User: What surface does this nanobody cover on its target, a response regulator from Nitrososphaerota?

Target: MATANKIRVLIIDDNEDVTEAVSDYIESIGDSCTSVNDGKQGLEVIKKEGHNYDAIILDLAMPDFSGYQVLESLKNQGLIEPNNIIIFTASSILDKDVQELMLIGIKTILPKPLSLEHLDETINRFRH

Starting nanobody: EVQLVESGGGLVQAGGSLRLSCVASGITISFGPNAWYRQPPGNERDWVATIFSTKIAYADSVKGRFTVSRDNAKNTLYLQMNSLEPEDTATYYCWDFWDKIWGQGTLVTVSS

Advisor: It covers two helices and the strand and loop between them. Structures and binding outcomes here are all computed, not measured. Numbering is sequential along each chain, with no antibody scheme.

User: What does tryptophan in place of the binder's Ser30 do?

Advisor: Predicted affinity falls sharply. This CDR1 serine only grazes target Glu121 and Arg125, and the variant has no reliable pose, perhaps because the ring lacks room.

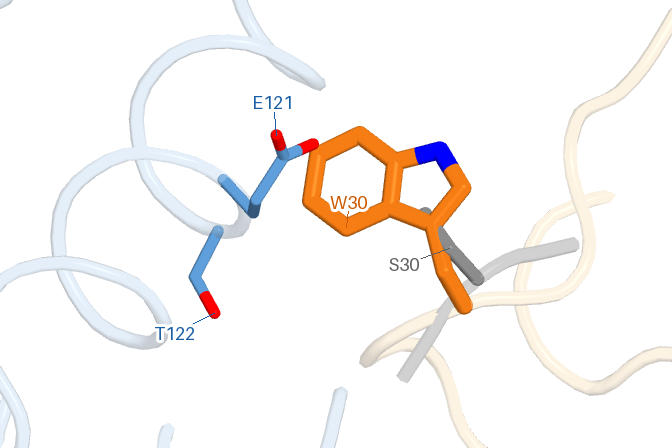
Tryptophan at 30, overlaid on the earlier pose near Glu121 and Thr122, with old side chains gray, new ones orange and target residues blue. Each close-up shows one of several predicted models, with close polar atoms joined by dashes; only those that persist from model to model count as bonds in the text.

User: And isoleucine in place of Phe31, with threonine in place of Ser53?

Advisor: Computed binding goes up, making this the baseline. Packing at 31 moves from target Glu117 and His118 to Thr122 and Arg125, retaining Glu121. In CDR2, Thr53 rests against target His118 without serine's hydrogen bond. Either replacement could be responsible.

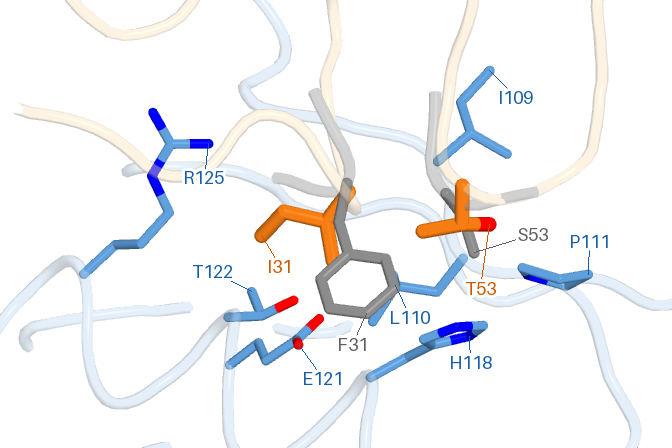
Ile31 and Thr53 with target His118, Glu121, Thr122 and Arg125.

User: Tyrosine in place of both Ile31 and Phe97?

Advisor: Predicted affinity falls. Tyr31 hydrogen-bonds to target Glu117 but leaves Thr122 and Arg125, while binder Ser30 loses its bond to target Glu121. In CDR3, either ring at 97 meets target Met102.

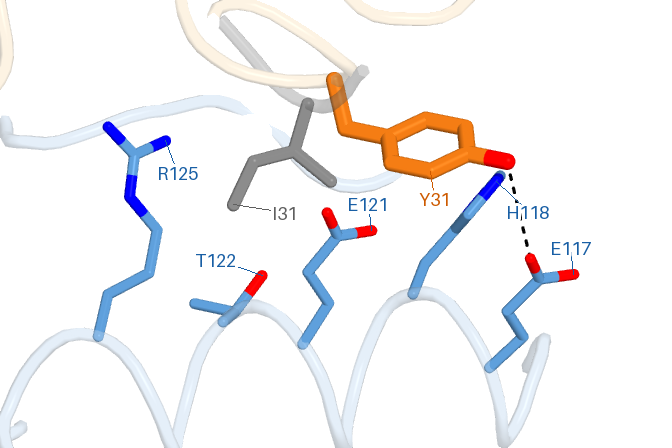
Tyrosine at 31 near target Glu117, His118 and Glu121.

User: Isoleucine in place of Ser30, and threonine in place of Gly32?

Advisor: Down goes computed binding. Both positions give up hydrogen bonds, to target Glu121 and Arg125 respectively, and binder Tyr58 and Lys63 release target Asp95. New packing apparently cannot compensate.

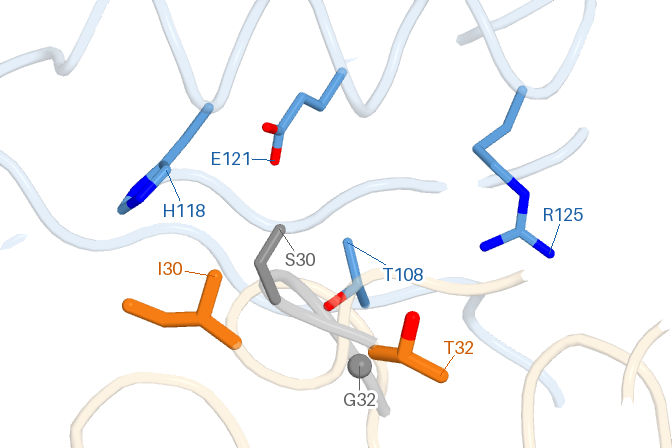
Ile30 and Thr32 with target Thr108, His118, Glu121 and Arg125.

User: What about glutamate in place of Pro33 and lysine in place of Ala57?

Advisor: Predicted affinity falls steeply, and no dependable pose emerges. The original residues lie against target Met102 and Val98 respectively, greasy neighbors that may tolerate long, charged side chains poorly.

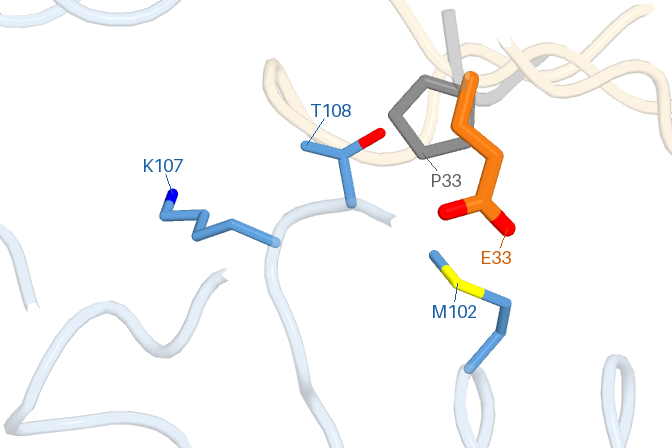
Glutamate at 33, overlaid on the earlier pose near target Met102, Lys107 and Thr108.

User: Glutamate in place of Asp96?

Advisor: Computed binding goes down. The longer acid forms a salt bridge with target Arg125, which aspartate hardly reaches, so the contacts leave this loss unexplained.

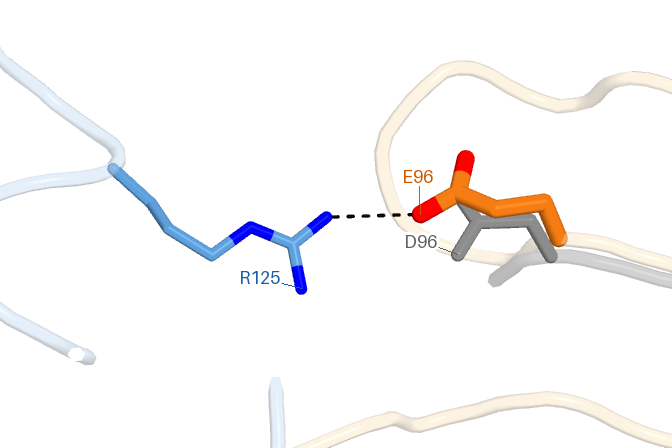
Glutamate at 96 beside target Arg125.

User: Tyrosine in place of Ile31, asparagine in place of Gly32 and valine in place of Phe52?

Advisor: Predicted affinity rises greatly, and this becomes the baseline. Tyr31 hydrogen-bonds to target Glu117, and Asn32 to target Arg125. Val52 leaves target Val98 but keeps Met102 and Ile109. Its smaller size may let binder Thr53 make its new hydrogen bond to the target's Ile109 backbone, though no replacement can be credited alone.

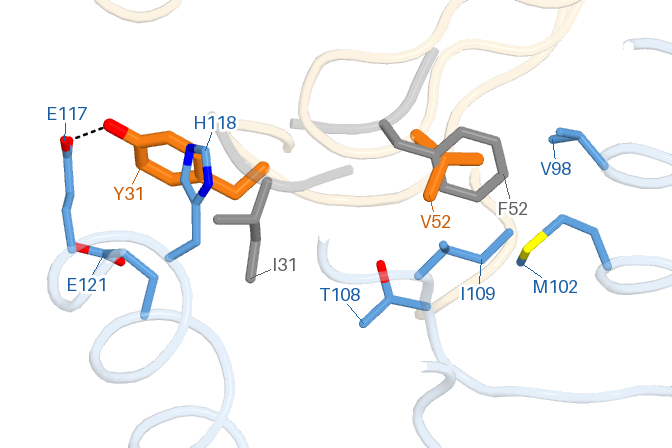
Tyr31 and Val52 with target Met102, Ile109, Glu117 and His118.

User: Now tyrosine in place of Phe97 by itself?

Advisor: Computed binding holds level, so Phe97 stays. The ring still meets target Met102, and its hydroxyl bonds to target Gln99 as binder Thr50 lets go, seemingly an even trade.

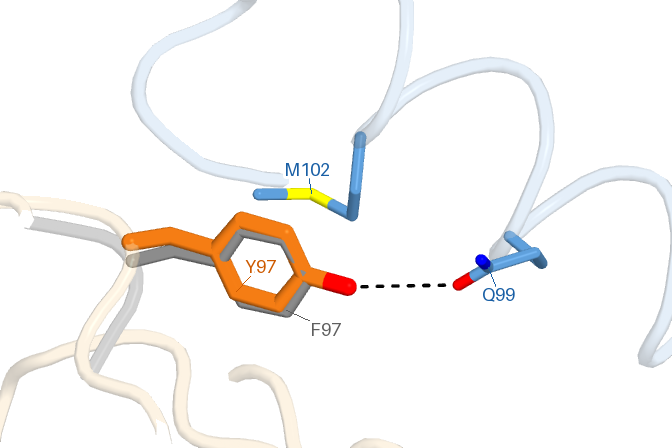
Tyrosine at 97 with target Gln99 and Met102.

User: Asparagine in place of Tyr31?

Advisor: Predicted affinity falls a long way. Asparagine keeps none of the ring's contacts with target Glu117, His118 and Glu121. The pose shifts and binder Asp99 loses its salt bridge to target Arg125, suggesting that the ring steadies this side.

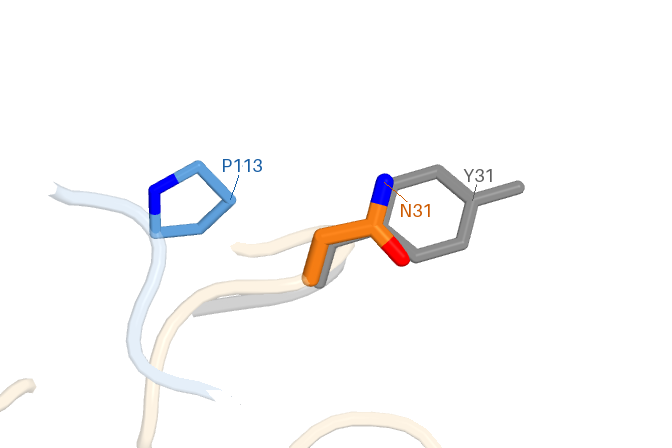
Asparagine at 31 near target Pro113, with the old binder overlaid on the new pose.

User: Lysine in place of Asp99?

Advisor: Computed binding goes down. The salt bridge to target Arg125 disappears, as expected when a positive charge replaces the acid, and lysine finds no lasting partner.

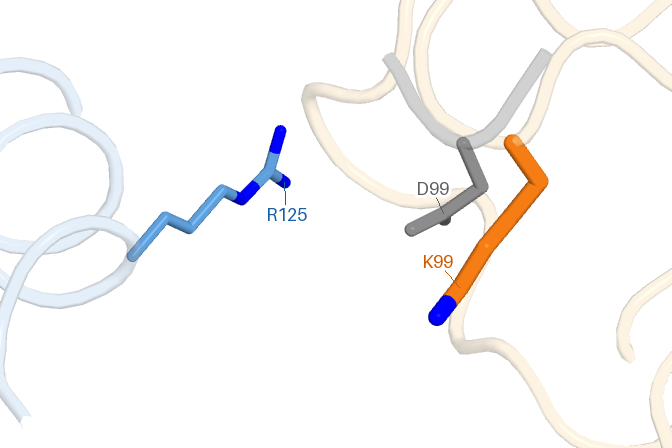
Lysine at 99 with target Arg125.

User: Leucine in place of Pro33, plus phenylalanine in place of Asp99?

Advisor: There is a large fall in predicted affinity, with no trustworthy pose. Phenylalanine cannot form a salt bridge with target Arg125, and leucine may crowd proline's seat on target Met102 and Thr108.

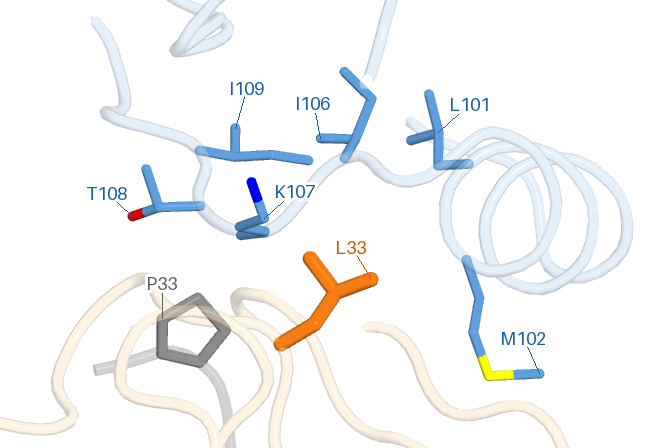
Leucine at 33 among target Met102, Lys107, Thr108 and Ile109.

User: Asparagine in place of Thr50, aspartate in place of Thr53 and glutamate in place of Asp99?

Advisor: Computed binding goes down heavily. The pose moves, and these positions lose their respective links to target Gln99, the Ile109 backbone and Arg125. Binder Pro33 also comes away from target Met102 and Thr108.

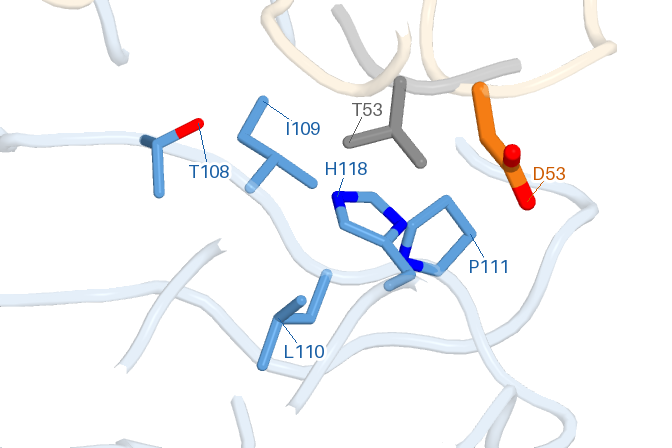
Aspartate at 53 near target Ile109, Pro111 and His118.

User: Serine in place of both Pro33 and Thr50, with phenylalanine in place of Tyr58?

Advisor: Predicted affinity falls markedly. Ser50 still bonds to target Gln99, but Ser33 exchanges proline's packing for a hydrogen bond to target Thr108, and Phe58 loses the backbone bond to target Asp95. Lost packing is one plausible cause.

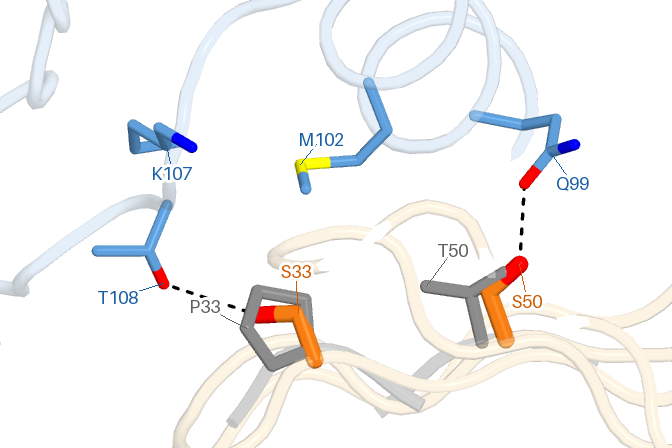
Ser33 and Ser50 with target Gln99, Met102 and Thr108.

User: Alanine in place of Tyr31, tyrosine in place of Thr54 and glutamate in place of Tyr58?

Advisor: This variant's computed binding goes down. Tyr54 reaches target His118 and Glu58 preserves the backbone bond to target Asp95, but Ala31 loses all the ring's contacts, the likeliest cost.

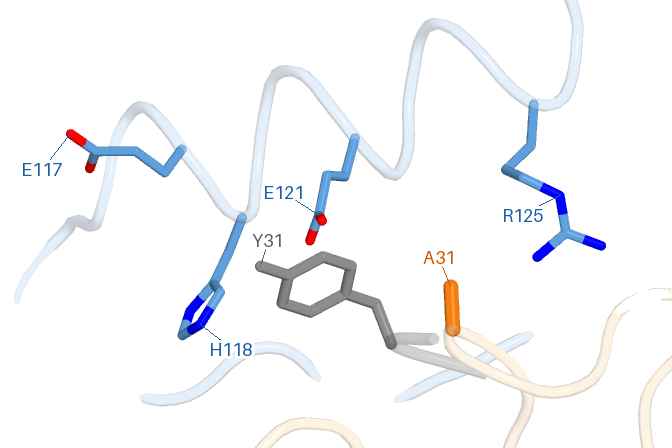
Alanine at 31 with target Glu117, His118, Glu121 and Arg125.

User: Tryptophan in place of Tyr31, and leucine in place of Thr54?

Advisor: Predicted affinity barely moves, and the baseline stands. Trp31 covers target His118 and Glu121 without bonding to Glu117, and Leu54 also leans on His118. Packing may matter more at 31 than the hydroxyl does.

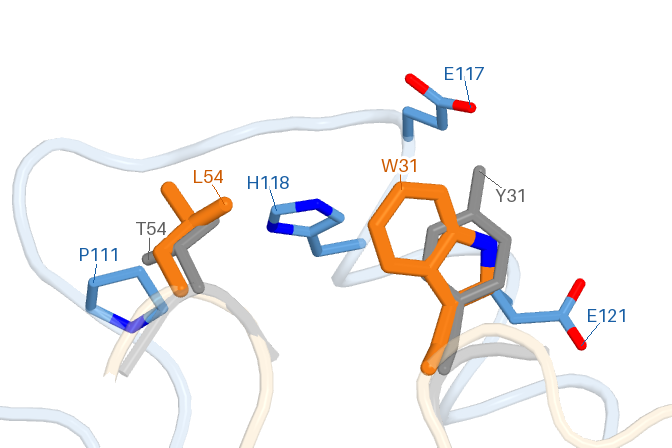
Trp31 and Leu54 with target Pro111, His118 and Glu121.

User: Phenylalanine in place of Thr53, glutamine in place of Thr54 and asparagine in place of Lys100?

Advisor: Computed binding goes down. Phe53 packs more widely along the target's strand and Gln54 meets target Pro111, but the hydrogen bond to the target's Ile109 backbone is gone. So is Lys100's salt bridge to target Glu81, and either loss might contribute.

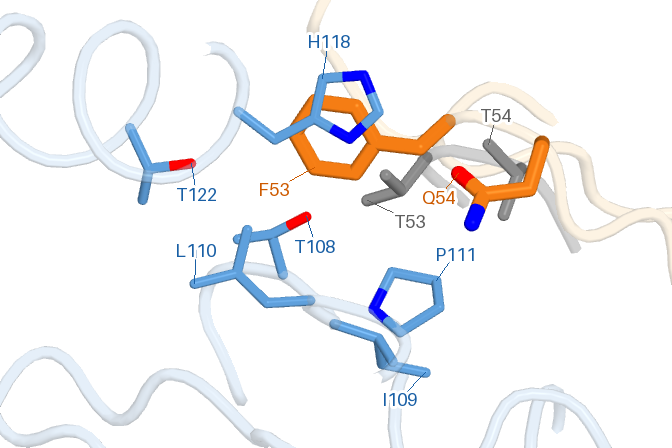
Phe53 and Gln54 with target Ile109, Leu110, Pro111 and His118.

User: Arginine in place of Ile56?

Advisor: Predicted affinity is essentially unchanged, so Ile56 stays. Both residues merely brush target Asp95, and the added charge forms no salt bridge.

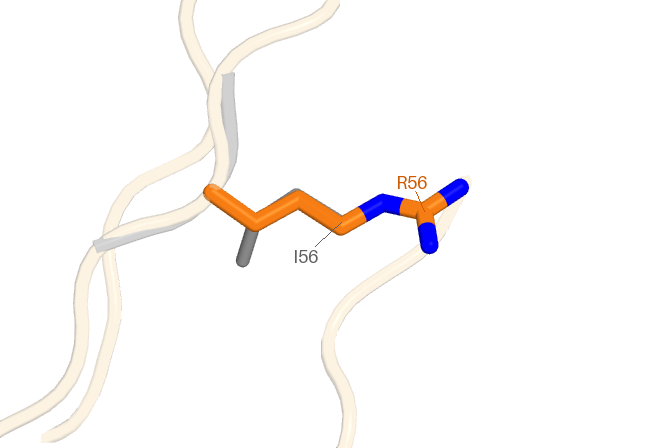
Arginine at 56, with no target residue close enough to draw.

User: Isoleucine in place of Lys55?

Advisor: Computed binding goes up, and the replacement is kept. Lysine's salt bridge to target Asp95 is lost, but isoleucine extends the packing from target Val98 to Ile109 and Pro111. This nonpolar patch appears to prefer a branched hydrocarbon, even though binder Thr53 loses some packing.

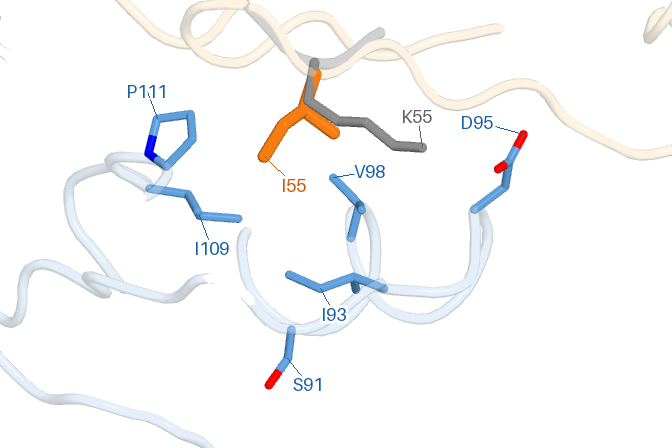
Isoleucine at 55 with target Asp95, Val98, Ile109 and Pro111.

User: Which design comes out best overall?

Advisor: That last variant, with predicted affinity far above the start and a confidently modelled interface. It carries the replacements Tyr31, Asn32, Val52, Thr53 and Ile55.

Final nanobody: EVQLVESGGGLVQAGGSLRLSCVASGITISYNPNAWYRQPPGNERDWVATIVTTIIAYADSVKGRFTVSRDNAKNTLYLQMNSLEPEDTATYYCWDFWDKIWGQGTLVTVSS

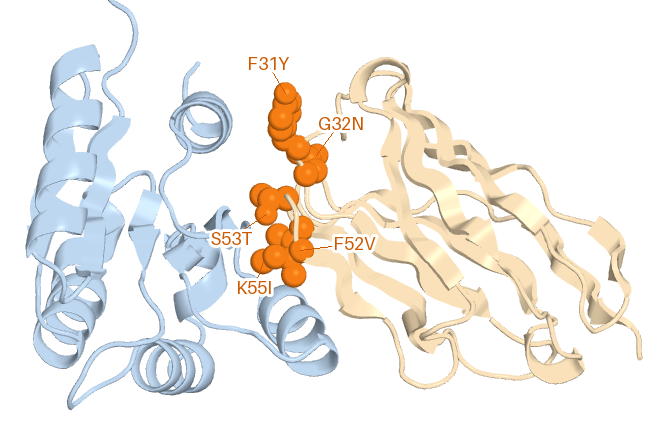
The final complex, target pale blue and binder pale orange, with side chains that differ from the start as orange spheres.

User: What does this target want from a binder?

Advisor: The predictions favor compact nonpolar residues, the binder's Pro33, Val52, Ile55 and Ala57, over the patch formed by target Val98, Met102, Thr108, Ile109 and Pro111. On this baseline, they also favor an aromatic ring at 31 against target His118 and Glu121. Binder Phe97 covers target Met102, and binder Trp98, never varied, packs on target Arg125 and Phe126.

Polar links surround this packing. Binder Asn32 and Asp99 hold target Arg125, while binder Tyr37, Trp47 and Thr50 bond to target Gln99. Binder Thr53 bonds to the target's Ile109 backbone, and binder Lys63 and Lys100 pair with target Asp95 and Glu81 respectively.

The predictions argue against bulk at 30, small residues at 31, lengthening Asp96 and giving up Asp99. Replacing Pro33 also looks risky, although that evidence comes only from combined replacements.